# Mutations in a minibinder against a lamin tail domain-containing protein

The starting design was an 84-residue minibinder with three helices and several strand segments, and it had no reliably predicted position on its target, a lamin tail domain-containing protein from Bacteroidota. Nothing was measured experimentally: all structures and effects on binding were computed.

Target sequence, possibly a single domain of the protein: MSLTLHSVTNASTPAAEGVWLRASTAVNAKGYAVIDRTFNGDGTPSNEFRHIYLFPDVVIGKDEWIRLVTGTGTYQKAKPDKNGQVVHLFYWGSGTCVWNDKGGDTAALIQYTTVNTKPVPTEPK

Starting binder sequence: VKKKKPKEGWPTSAKEYKKLSIEEALVLLLAEAEAVAMTEPEAKEYANEQIKLLEKALREGPSEEEAEKLIDEAFDYLGVEIEQ

Predicted complex (target, then binder):
Amino acid sequence: MSLTLHSVTNASTPAAEGVWLRASTAVNAKGYAVIDRTFNGDGTPSNEFRHIYLFPDVVIGKDEWIRLVTGTGTYQKAKPDKNGQVVHLFYWGSGTCVWNDKGGDTAALIQYTTVNTKPVPTEPK
Amino acid sequence: VKKKKPKEGWPTSAKEYKKLSIEEALVLLLAEAEAVAMTEPEAKEYANEQIKLLEKALREGPSEEEAEKLIDEAFDYLGVEIEQ
């Protein structure tokens, strides 16, 4: 696997909440998404996605990190010092936290391909 | 609330962090501190302390003076090379 979900930071604000991904080989983040998996009252997985983040067209180099911040901001690529690791900061842009610490959520990294799209027709006034 | 668009690339000095909005600066420093905690065993304990302070600041919304102090302290550790 070229890109893996490393860990989740559960925090009380969207700015501090997020997930870490690691690239074991160079990979374009486009075609990957982070979702929250929710569960029904009987413990089965829900078929409703409450939150999904689709990564843009950005190449992540071998051994580089992604920090997906729940809150708002603008993509940045960071290298803290000469010995530091490269980090790509992506922002979900949510005004509220995504990850529920009540024990009901699971973070998942998925890979997807869009088969086709159709515009939704506007309703006549 | 007016938002200042950040410069491209990562800030290279505490002064550059202070040109960002308070929230932007704290988020960038928090990400840097978490990266240090994950990758630098010698610095992990200090980075975790900075993470706690930065998370608290993001939760509580510090004054400009408090934010500048936090930015300076975080940068002094996170922005310097670790000697062998």
């Amino acid at each position: 696997m070229s890109l893996t979900l490393h860990s989740v930071t559960n925090a009380s604000t969207p700015a501090a909440e997020g997930v870490w991904l690691r690239a074991s080989t160079a990979v374009n983040a486009k075609g990957y998404a982070v979702i929250d998996r929710t569960f029904n009252g009987d413990g089965t997985p829900s078929n409703e996605f409450r939150h999904i983040y689709l990564f843009p067209d950005v190449v992540i180099g071998k051994d580089e990190w992604i920090r997906l911040v729940t809150g708002t901001g603008t993509y940045q690529k960071a290298k803290p010092d000469k010995n530091g690791q490269v980090v790509h900061l992506f922002y979900w842009g949510s005004g509220t936290c995504v990850w529920n610490d009540k024990g009901g959520d699971t973070a998942a990294l998925i890979q997807y391909t869009t088969v086709n799209t159709k515009p939704v027709p506007t309703e006549p006034k | 609330v007016k938002k200042k668009k950040p410069k491209e690339g990562w800030p290279t000095s505490a002064k550059e962090y202070k040109k960002l909005s308070i929230e932007e600066a704290l988020v960038l420093l928090l990400a840097e501190a978490e990266a240090v905690a994950m990758t630098e065993p010698e610095a992990k304990e200090y980075a975790n302390e900075q993470i706690k302070l930065l998370e608290k600041a993001l939760r509580e919304g510090p004054s400009e003076e408090e934010a500048e102090k936090l930015i300076d302290e975080a940068f002094d550790y996170l922005g310097v090379e670790i000697e062998q």

Each candidate was made from the running best, initially the starting design, and compared with it. Residues belong to the binder unless identified as the target's.

## Helix 1 and its surroundings

Modeling suggested that, upon mutation of W to S at position 10, L to S at position 30 and E to D at position 32, the binder roughly retained its affinity for the target. Strand 1 and helix 1 each lost a large hydrophobic side chain, but neither design could be placed reliably, so there were no contacts to compare. The starting design was kept.

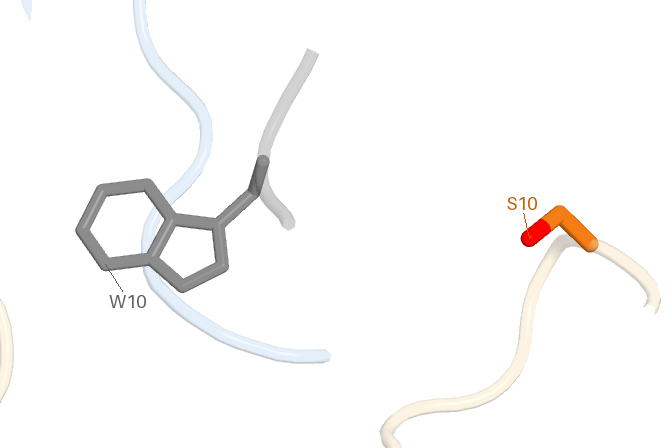
W to S at position 10, with the old side chain gray and the new one orange; target residues, blue in other close-ups, are too distant to appear. In every panel, a dashed line is a polar contact in that particular model; the discussion ignores those that don't recur across predictions.

In the candidate with A to W at position 31, M to L at position 38 and R to N at position 59, predicted binding was weaker than in the running best. Helix 1 gained a bulky ring and helix 2 lost a positive charge. With the binding geometry still uncertain, the cause could not be traced.

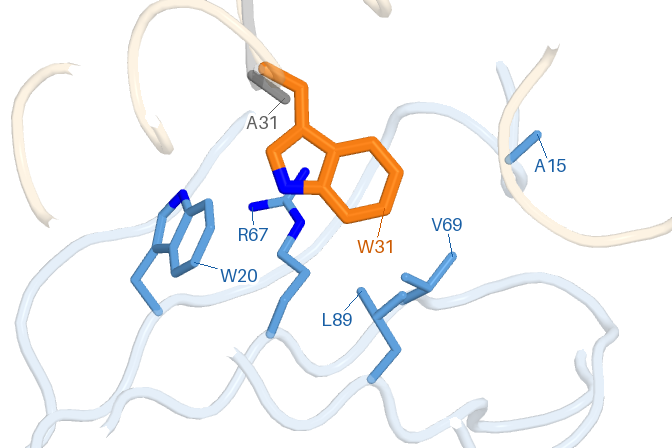
A to W at position 31, with target residues A15, W20, R67, V69 and L89.

Carrying K to R at position 3, E to K at position 34 and E to V at position 81, the binder was expected to attach less firmly. The loop mutation was conservative, whereas the others reversed a charge on helix 1 and removed one from strand 3. No dependable contacts were available to explain the decline.

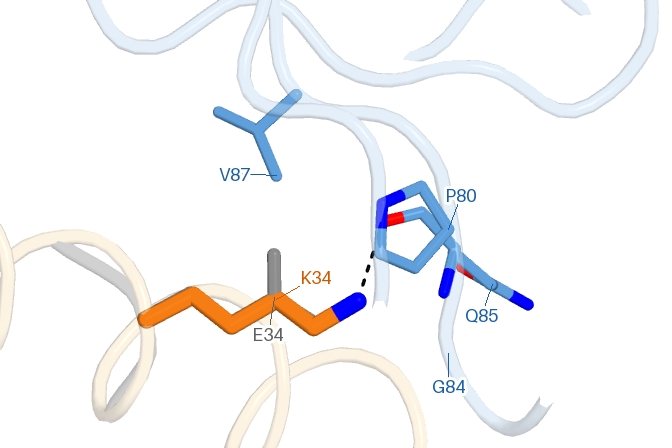
E to K at position 34, with target residues P80, G84, Q85 and V87.

The candidate with E to Q at position 34, M to F at position 38 and L to N at position 58 was compared with the running best, and its predicted binding was judged worse. It too lacked a settled placement. Asparagine favors helices less than leucine does, so helix 2 may have suffered, although the two helix 1 mutations could equally have been responsible.

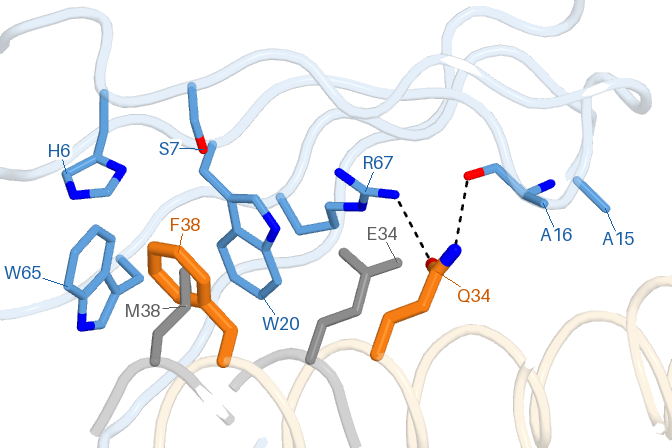
E to Q at position 34 and M to F at position 38, with target residues including H6, W20, W65 and R67.

The computed consequence of P to S at position 6, L to V at position 30 and A to F at position 31 was weakened binding. A loop lost a rigid proline, while helix 1 received a β-branched residue next to a large aromatic one. How these met the target remained unresolved, and the starting design stayed the running best.

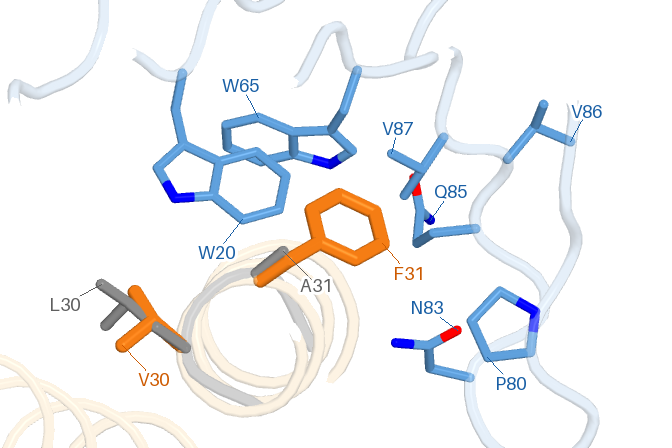
A to F at position 31 and L to V at position 30, with target residues including W20, W65, P80 and V87.

Modeling indicated that, upon mutation of V to W at position 27 and E to M at position 55, the binder lost affinity. Both mutations added hydrophobic bulk, to helices 1 and 2 respectively, but no well-defined interface emerged from which to read a reason.

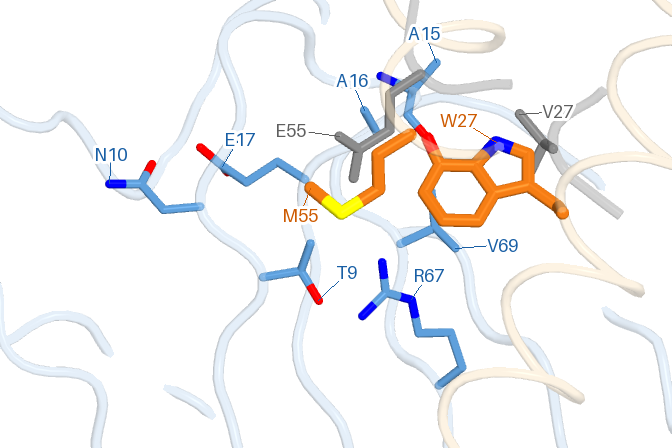
V to W at position 27 and E to M at position 55, with target residues including A15, A16, R67 and V69.

## Strand 1 and the flanks of the interface

In the candidate with P to I at position 11 and E to R at position 49, predicted binding was far stronger than in the running best. The binder now had a defined position, with helix 1 lying across the target's strands. I11, in strand 1, only grazed target residues Q76 to K79, and R49, in helix 2, made no consistent contact.

The benefit was therefore probably indirect. Proline lacks a backbone NH and often disrupts strands, so its removal may have helped strand 1 settle, though a contribution from R49 could not be excluded. Both mutations were carried forward.

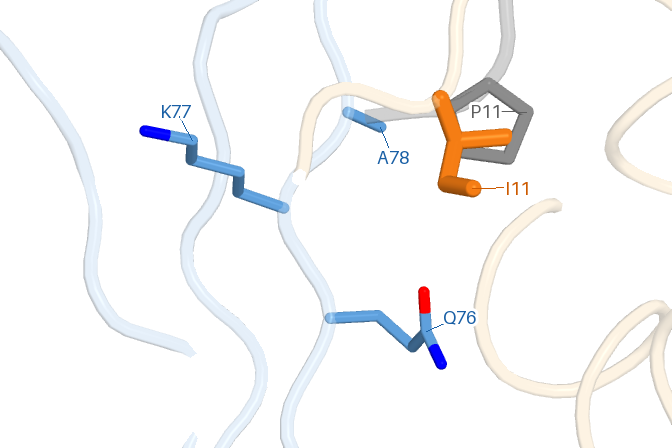
P to I at position 11, with target residues Q76, K77 and A78.

With E to M at position 40, Y to W at position 77 and L to A at position 78, the binder was predicted to attach less firmly. In helix 3, Y77 and L78 had made backbone hydrogen bonds to target N83, and L78 had rested against target P80. These contacts disappeared, leaving W77 against target K82 and A78 only brushing it. Loop residue M40 met target K82 and N83, but helix 1 lost packing on target R67, A78 and Q85. Helix 3 may thus have helped seat the wider interface.

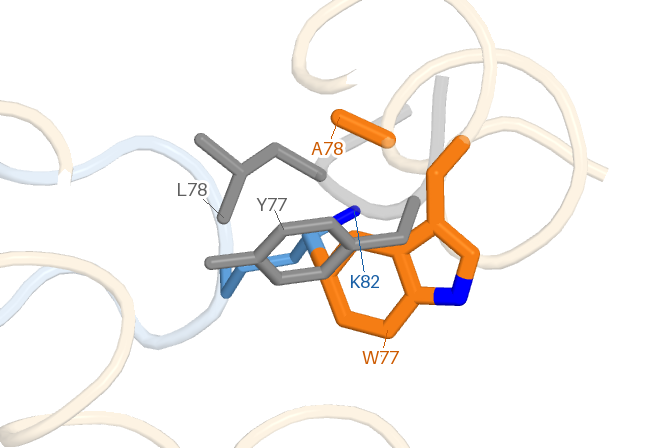
L to A at position 78 and Y to W at position 77, with target residue K82.

Set against the running best, the candidate with I to F at position 11, V to Q at position 27 and M to E at position 38 was judged far worse in predicted binding, and its placement became uncertain. On helix 1, V27 had nestled against target A15, V69 and Y91, and M38 against target W20 and W65. An amide and a carboxylate plausibly suited these nonpolar patches poorly, since burying polar groups costs them their contact with water.

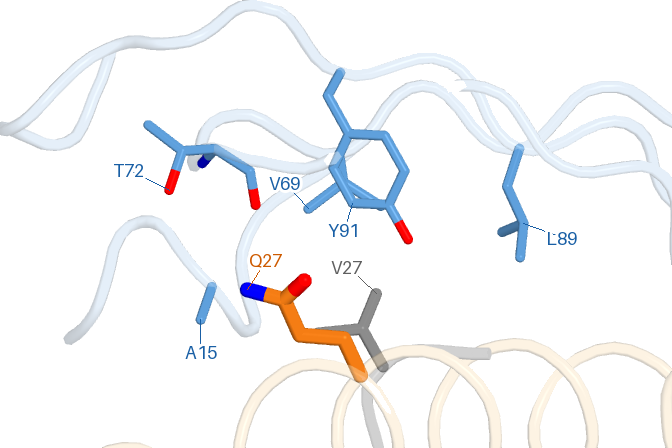
V to Q at position 27, with target residues A15, V69, T72, L89 and Y91.

The modeled result of E to K at position 8, R to H at position 59 and Y to M at position 77 was weakened binding. H59 preserved the packing of R59 on target T13. Loop position 8, however, lost its faint contact with target K77, perhaps through repulsion between lysines, and position 77 lost its backbone hydrogen bond to target N83. Either loss could have contributed.

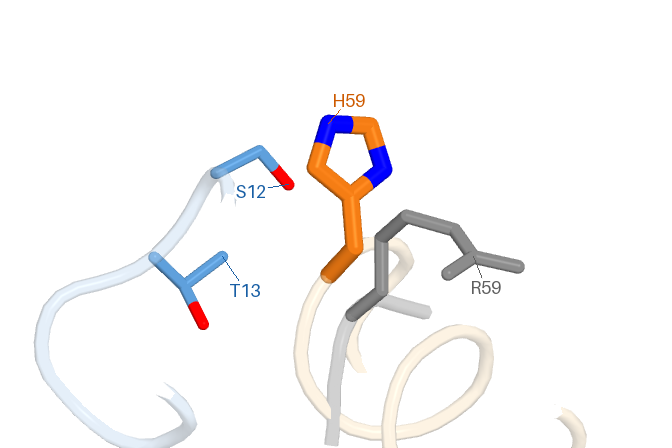
R to H at position 59, with target residues S12 and T13.

## The ends of helix 1 and the binder's strands

Modeling suggested that, upon mutation of A to P at position 14 and T to Y at position 39, the binder lost much of its affinity. No reliable arrangement remained. Loop residue A14 had made no lasting contact, whereas T39 on helix 1 had packed against target W65 and Q85 and hydrogen-bonded to the latter. Tyrosine may have been too large for that site, or proline may have distorted the loop.

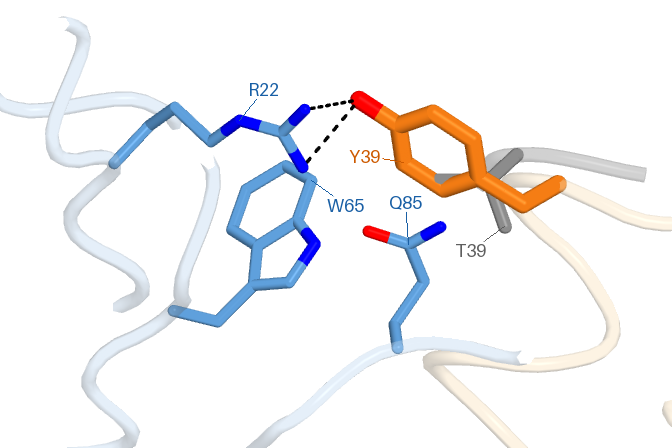
T to Y at position 39, with target residues R22, W65 and Q85.

In the candidate with W to K at position 10, E to Y at position 24 and T to N at position 39, computed binding was far weaker and the complex poorly defined. W10 had lain against target K77, A78, K79 and V86, while E24 had only skimmed target G73, T74 and Y91. Losing the broad tryptophan ring and the threonine's fit against target W65 and Q85 may have loosened two parts of the interface at once.

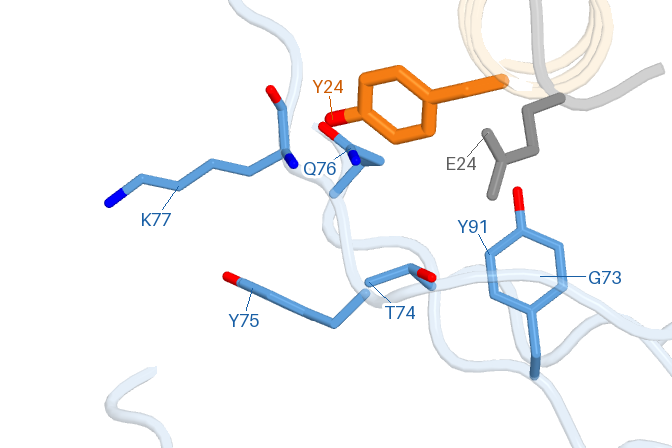
E to Y at position 24, with target residues G73 to K77 and Y91.

Carrying T to Y at position 39, Y to H at position 77 and G to Q at position 79, the binder was expected to attach far less firmly. It could no longer be placed with confidence. Y77 had hydrogen-bonded to target N83, and loop residue G79 had lightly touched target D81 and K82. A second large decline with Y39 strengthened the suspicion of crowding, although that mutation again had company.

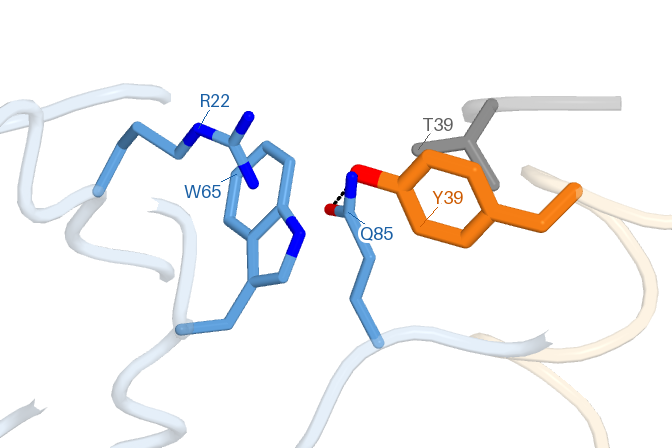
T to Y at position 39, beside target residues R22, W65 and Q85.

The candidate with I to E at position 11 and Y to L at position 17 was judged about equivalent to the running best in predicted binding. Both strand positions lost their marginal contacts around target A78. Elsewhere, E24 gained packing on target G73, and V80 lost it on target P80. Tolerance of glutamate suggested that the isoleucine side chain itself mattered little, consistent with a benefit from removing proline. Neither mutation was kept.

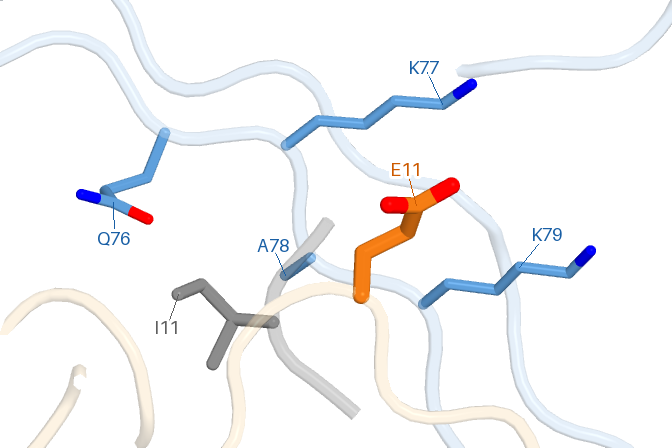
I to E at position 11, with target residues Q76 to K79.

The predicted consequence of W to Y at position 10, M to R at position 38 and Y to S at position 77 was greatly weakened binding, with no clear binding geometry. The ring that had covered target K77 to K79 became smaller, and helix 3 lost an aromatic residue. Both charges had now accompanied large declines at position 38, suggesting that target W20 and W65 preferred a nonpolar partner there.

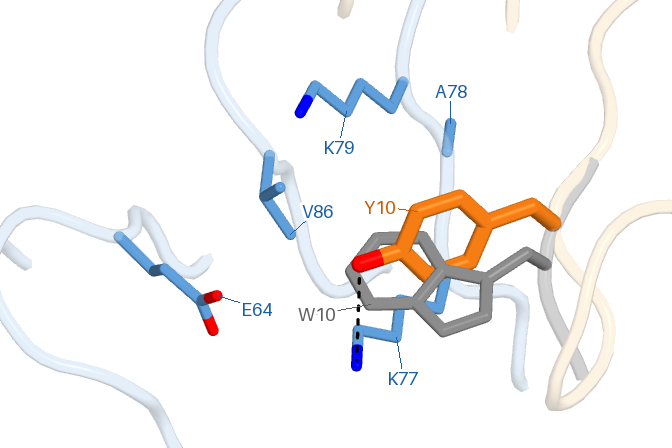
W to Y at position 10, with target residues E64, K77, A78, K79 and V86.

## The middle of helix 1

Modeling indicated that, upon mutation of L to T at position 30, A to L at position 31 and E to V at position 32, affinity fell sharply, and the binder lost its defined position. L30 had contacted target A16, and E32 had packed on target P80 and hydrogen-bonded to the backbone of target Q85. A31 had sat against target W20 and R67, where leucine may not have fitted. Two β-branched residues could also have destabilized the helix.

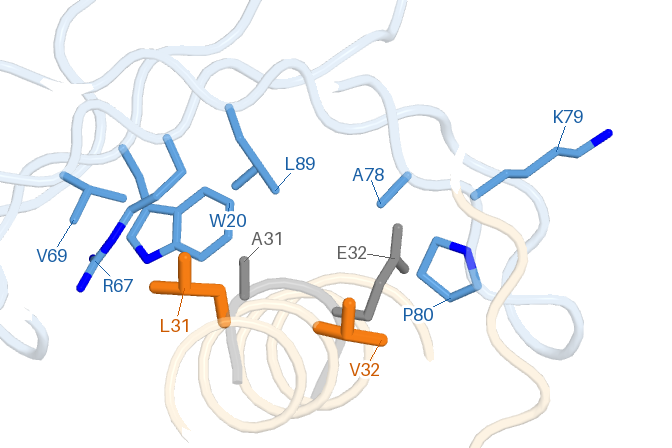
A to L at position 31 and E to V at position 32, with target residues including W20, R67, P80 and L89.

With L to S at position 20 and L to H at position 28, the binder was predicted to hold the target less firmly. In strand 2, serine gave up the packing of L20 on target Q76. H28 kept the contact with target A78 and also reached target L89. The lost strand contact, or a polar ring on a nonpolar surface, may have outweighed that extra reach.

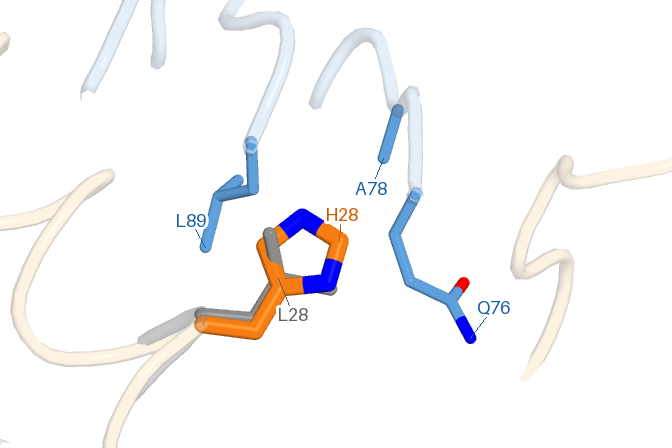
L to H at position 28, with target residues Q76, A78 and L89.

Compared with the running best, the candidate with I to F at position 11, A to T at position 25 and L to Y at position 28 was judged better in predicted binding. F11 packed on target A78, which isoleucine had only grazed, and Y28 extended the leucine's contact with that residue to target L89. T25 made no stable contact.

Fuller coverage of this nonpolar patch may have offset the loss of V80 packing on target P80 and the approach of E81 to the similarly charged target D81. The result also suggested that F11 had not driven the earlier decline alongside Q27 and E38. All three mutations were carried forward.

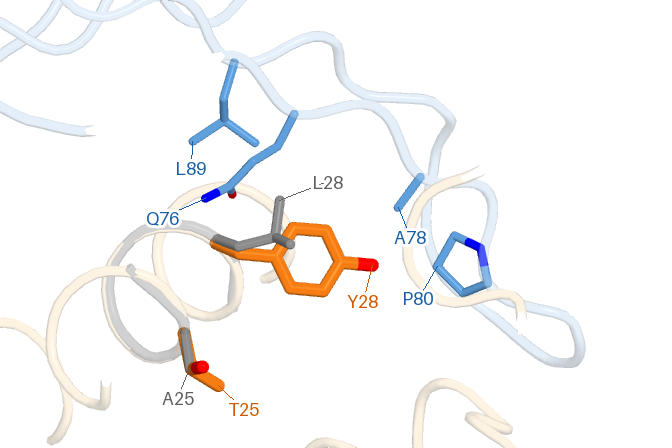
L to Y at position 28 and A to T at position 25, with target residues Q76, A78, P80 and L89.

The computed consequence of Y to E at position 17, Y to L at position 28 and E to M at position 32 was strengthened binding. Position 17 had no persistent contact before or after, and the restored L28 touched target L89 but not A78. Whereas E32 had packed on target Q85 and hydrogen-bonded to its backbone, M32 lay against target A78, K79, P80 and V87. A flexible, uncharged side chain plausibly suited this largely nonpolar site, though its effect was not isolated.

The binder also shifted. A35 and T39 gained hydrogen bonds to target N83, and V36 met target P80. In exchange, W10 lost packing on target A78, A31 lost it on target R67, and E34 lost a hydrogen bond to target T9. This candidate became the running best.

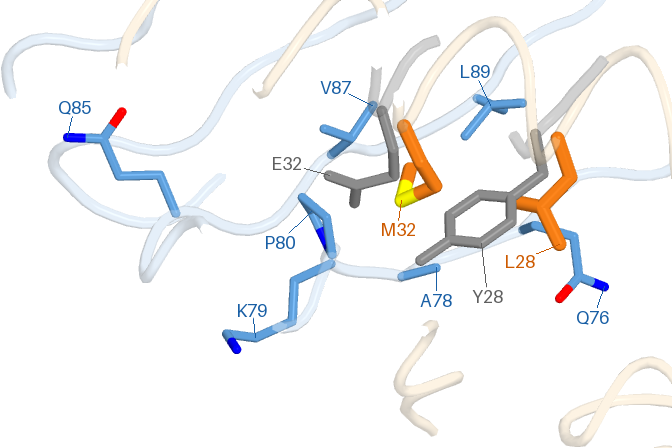
E to M at position 32 and Y to L at position 28, with target residues including A78, P80, Q85, V87 and L89.

## The complete interface

That candidate was the best overall, with a confidently modeled interface and far better predicted binding than the starting design. Its net mutations were P to F at position 11, Y to E at position 17, A to T at position 25, E to M at position 32 and E to R at position 49.

Final binder sequence: VKKKKPKEGWFTSAKEEKKLSIEETLVLLLAMAEAVAMTEPEAKEYANRQIKLLEKALREGPSEEEAEKLIDEAFDYLGVEIEQ

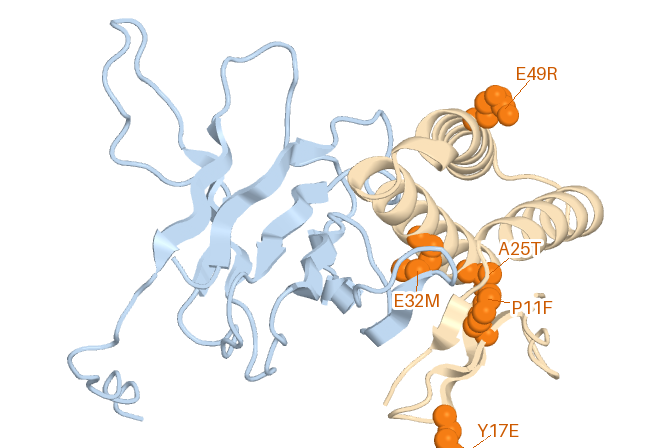
The final complex, with the target pale blue, the binder pale orange and side chains that differ from the start as orange spheres.

For this target, the predictions favored a helix presenting a mostly nonpolar face to the strands. V27 met target A15, V69 and Y91, L28 met target L89, and the small A31 fitted against target W20 and L89. Methionines served two sites, M32 near target P80 and V87, and M38 against target H6, W20 and W65. L30 and L58 covered target A16.

Polar contacts bordered that face. E24 hydrogen-bonded to target T74 and T39 to target N83, while E34 formed a hydrogen bond with target W20 and a salt bridge with target R67. The backbones of L78, G79, E81 and E83 paired with the target's backbone at K77, K79 and D81, and E81 added a salt bridge to target K79.

Because mutations always came in groups, the features to avoid remained inferences: proline at position 11, a polar or very large residue at 27, bulk at 31, charge at 38, and tyrosine or asparagine at 39. Overall, the predictions favored closely fitting nonpolar side chains at positions 27, 28, 31, 32 and 38, a compact threonine at 39, and a backbone free to pair with the target alongside them.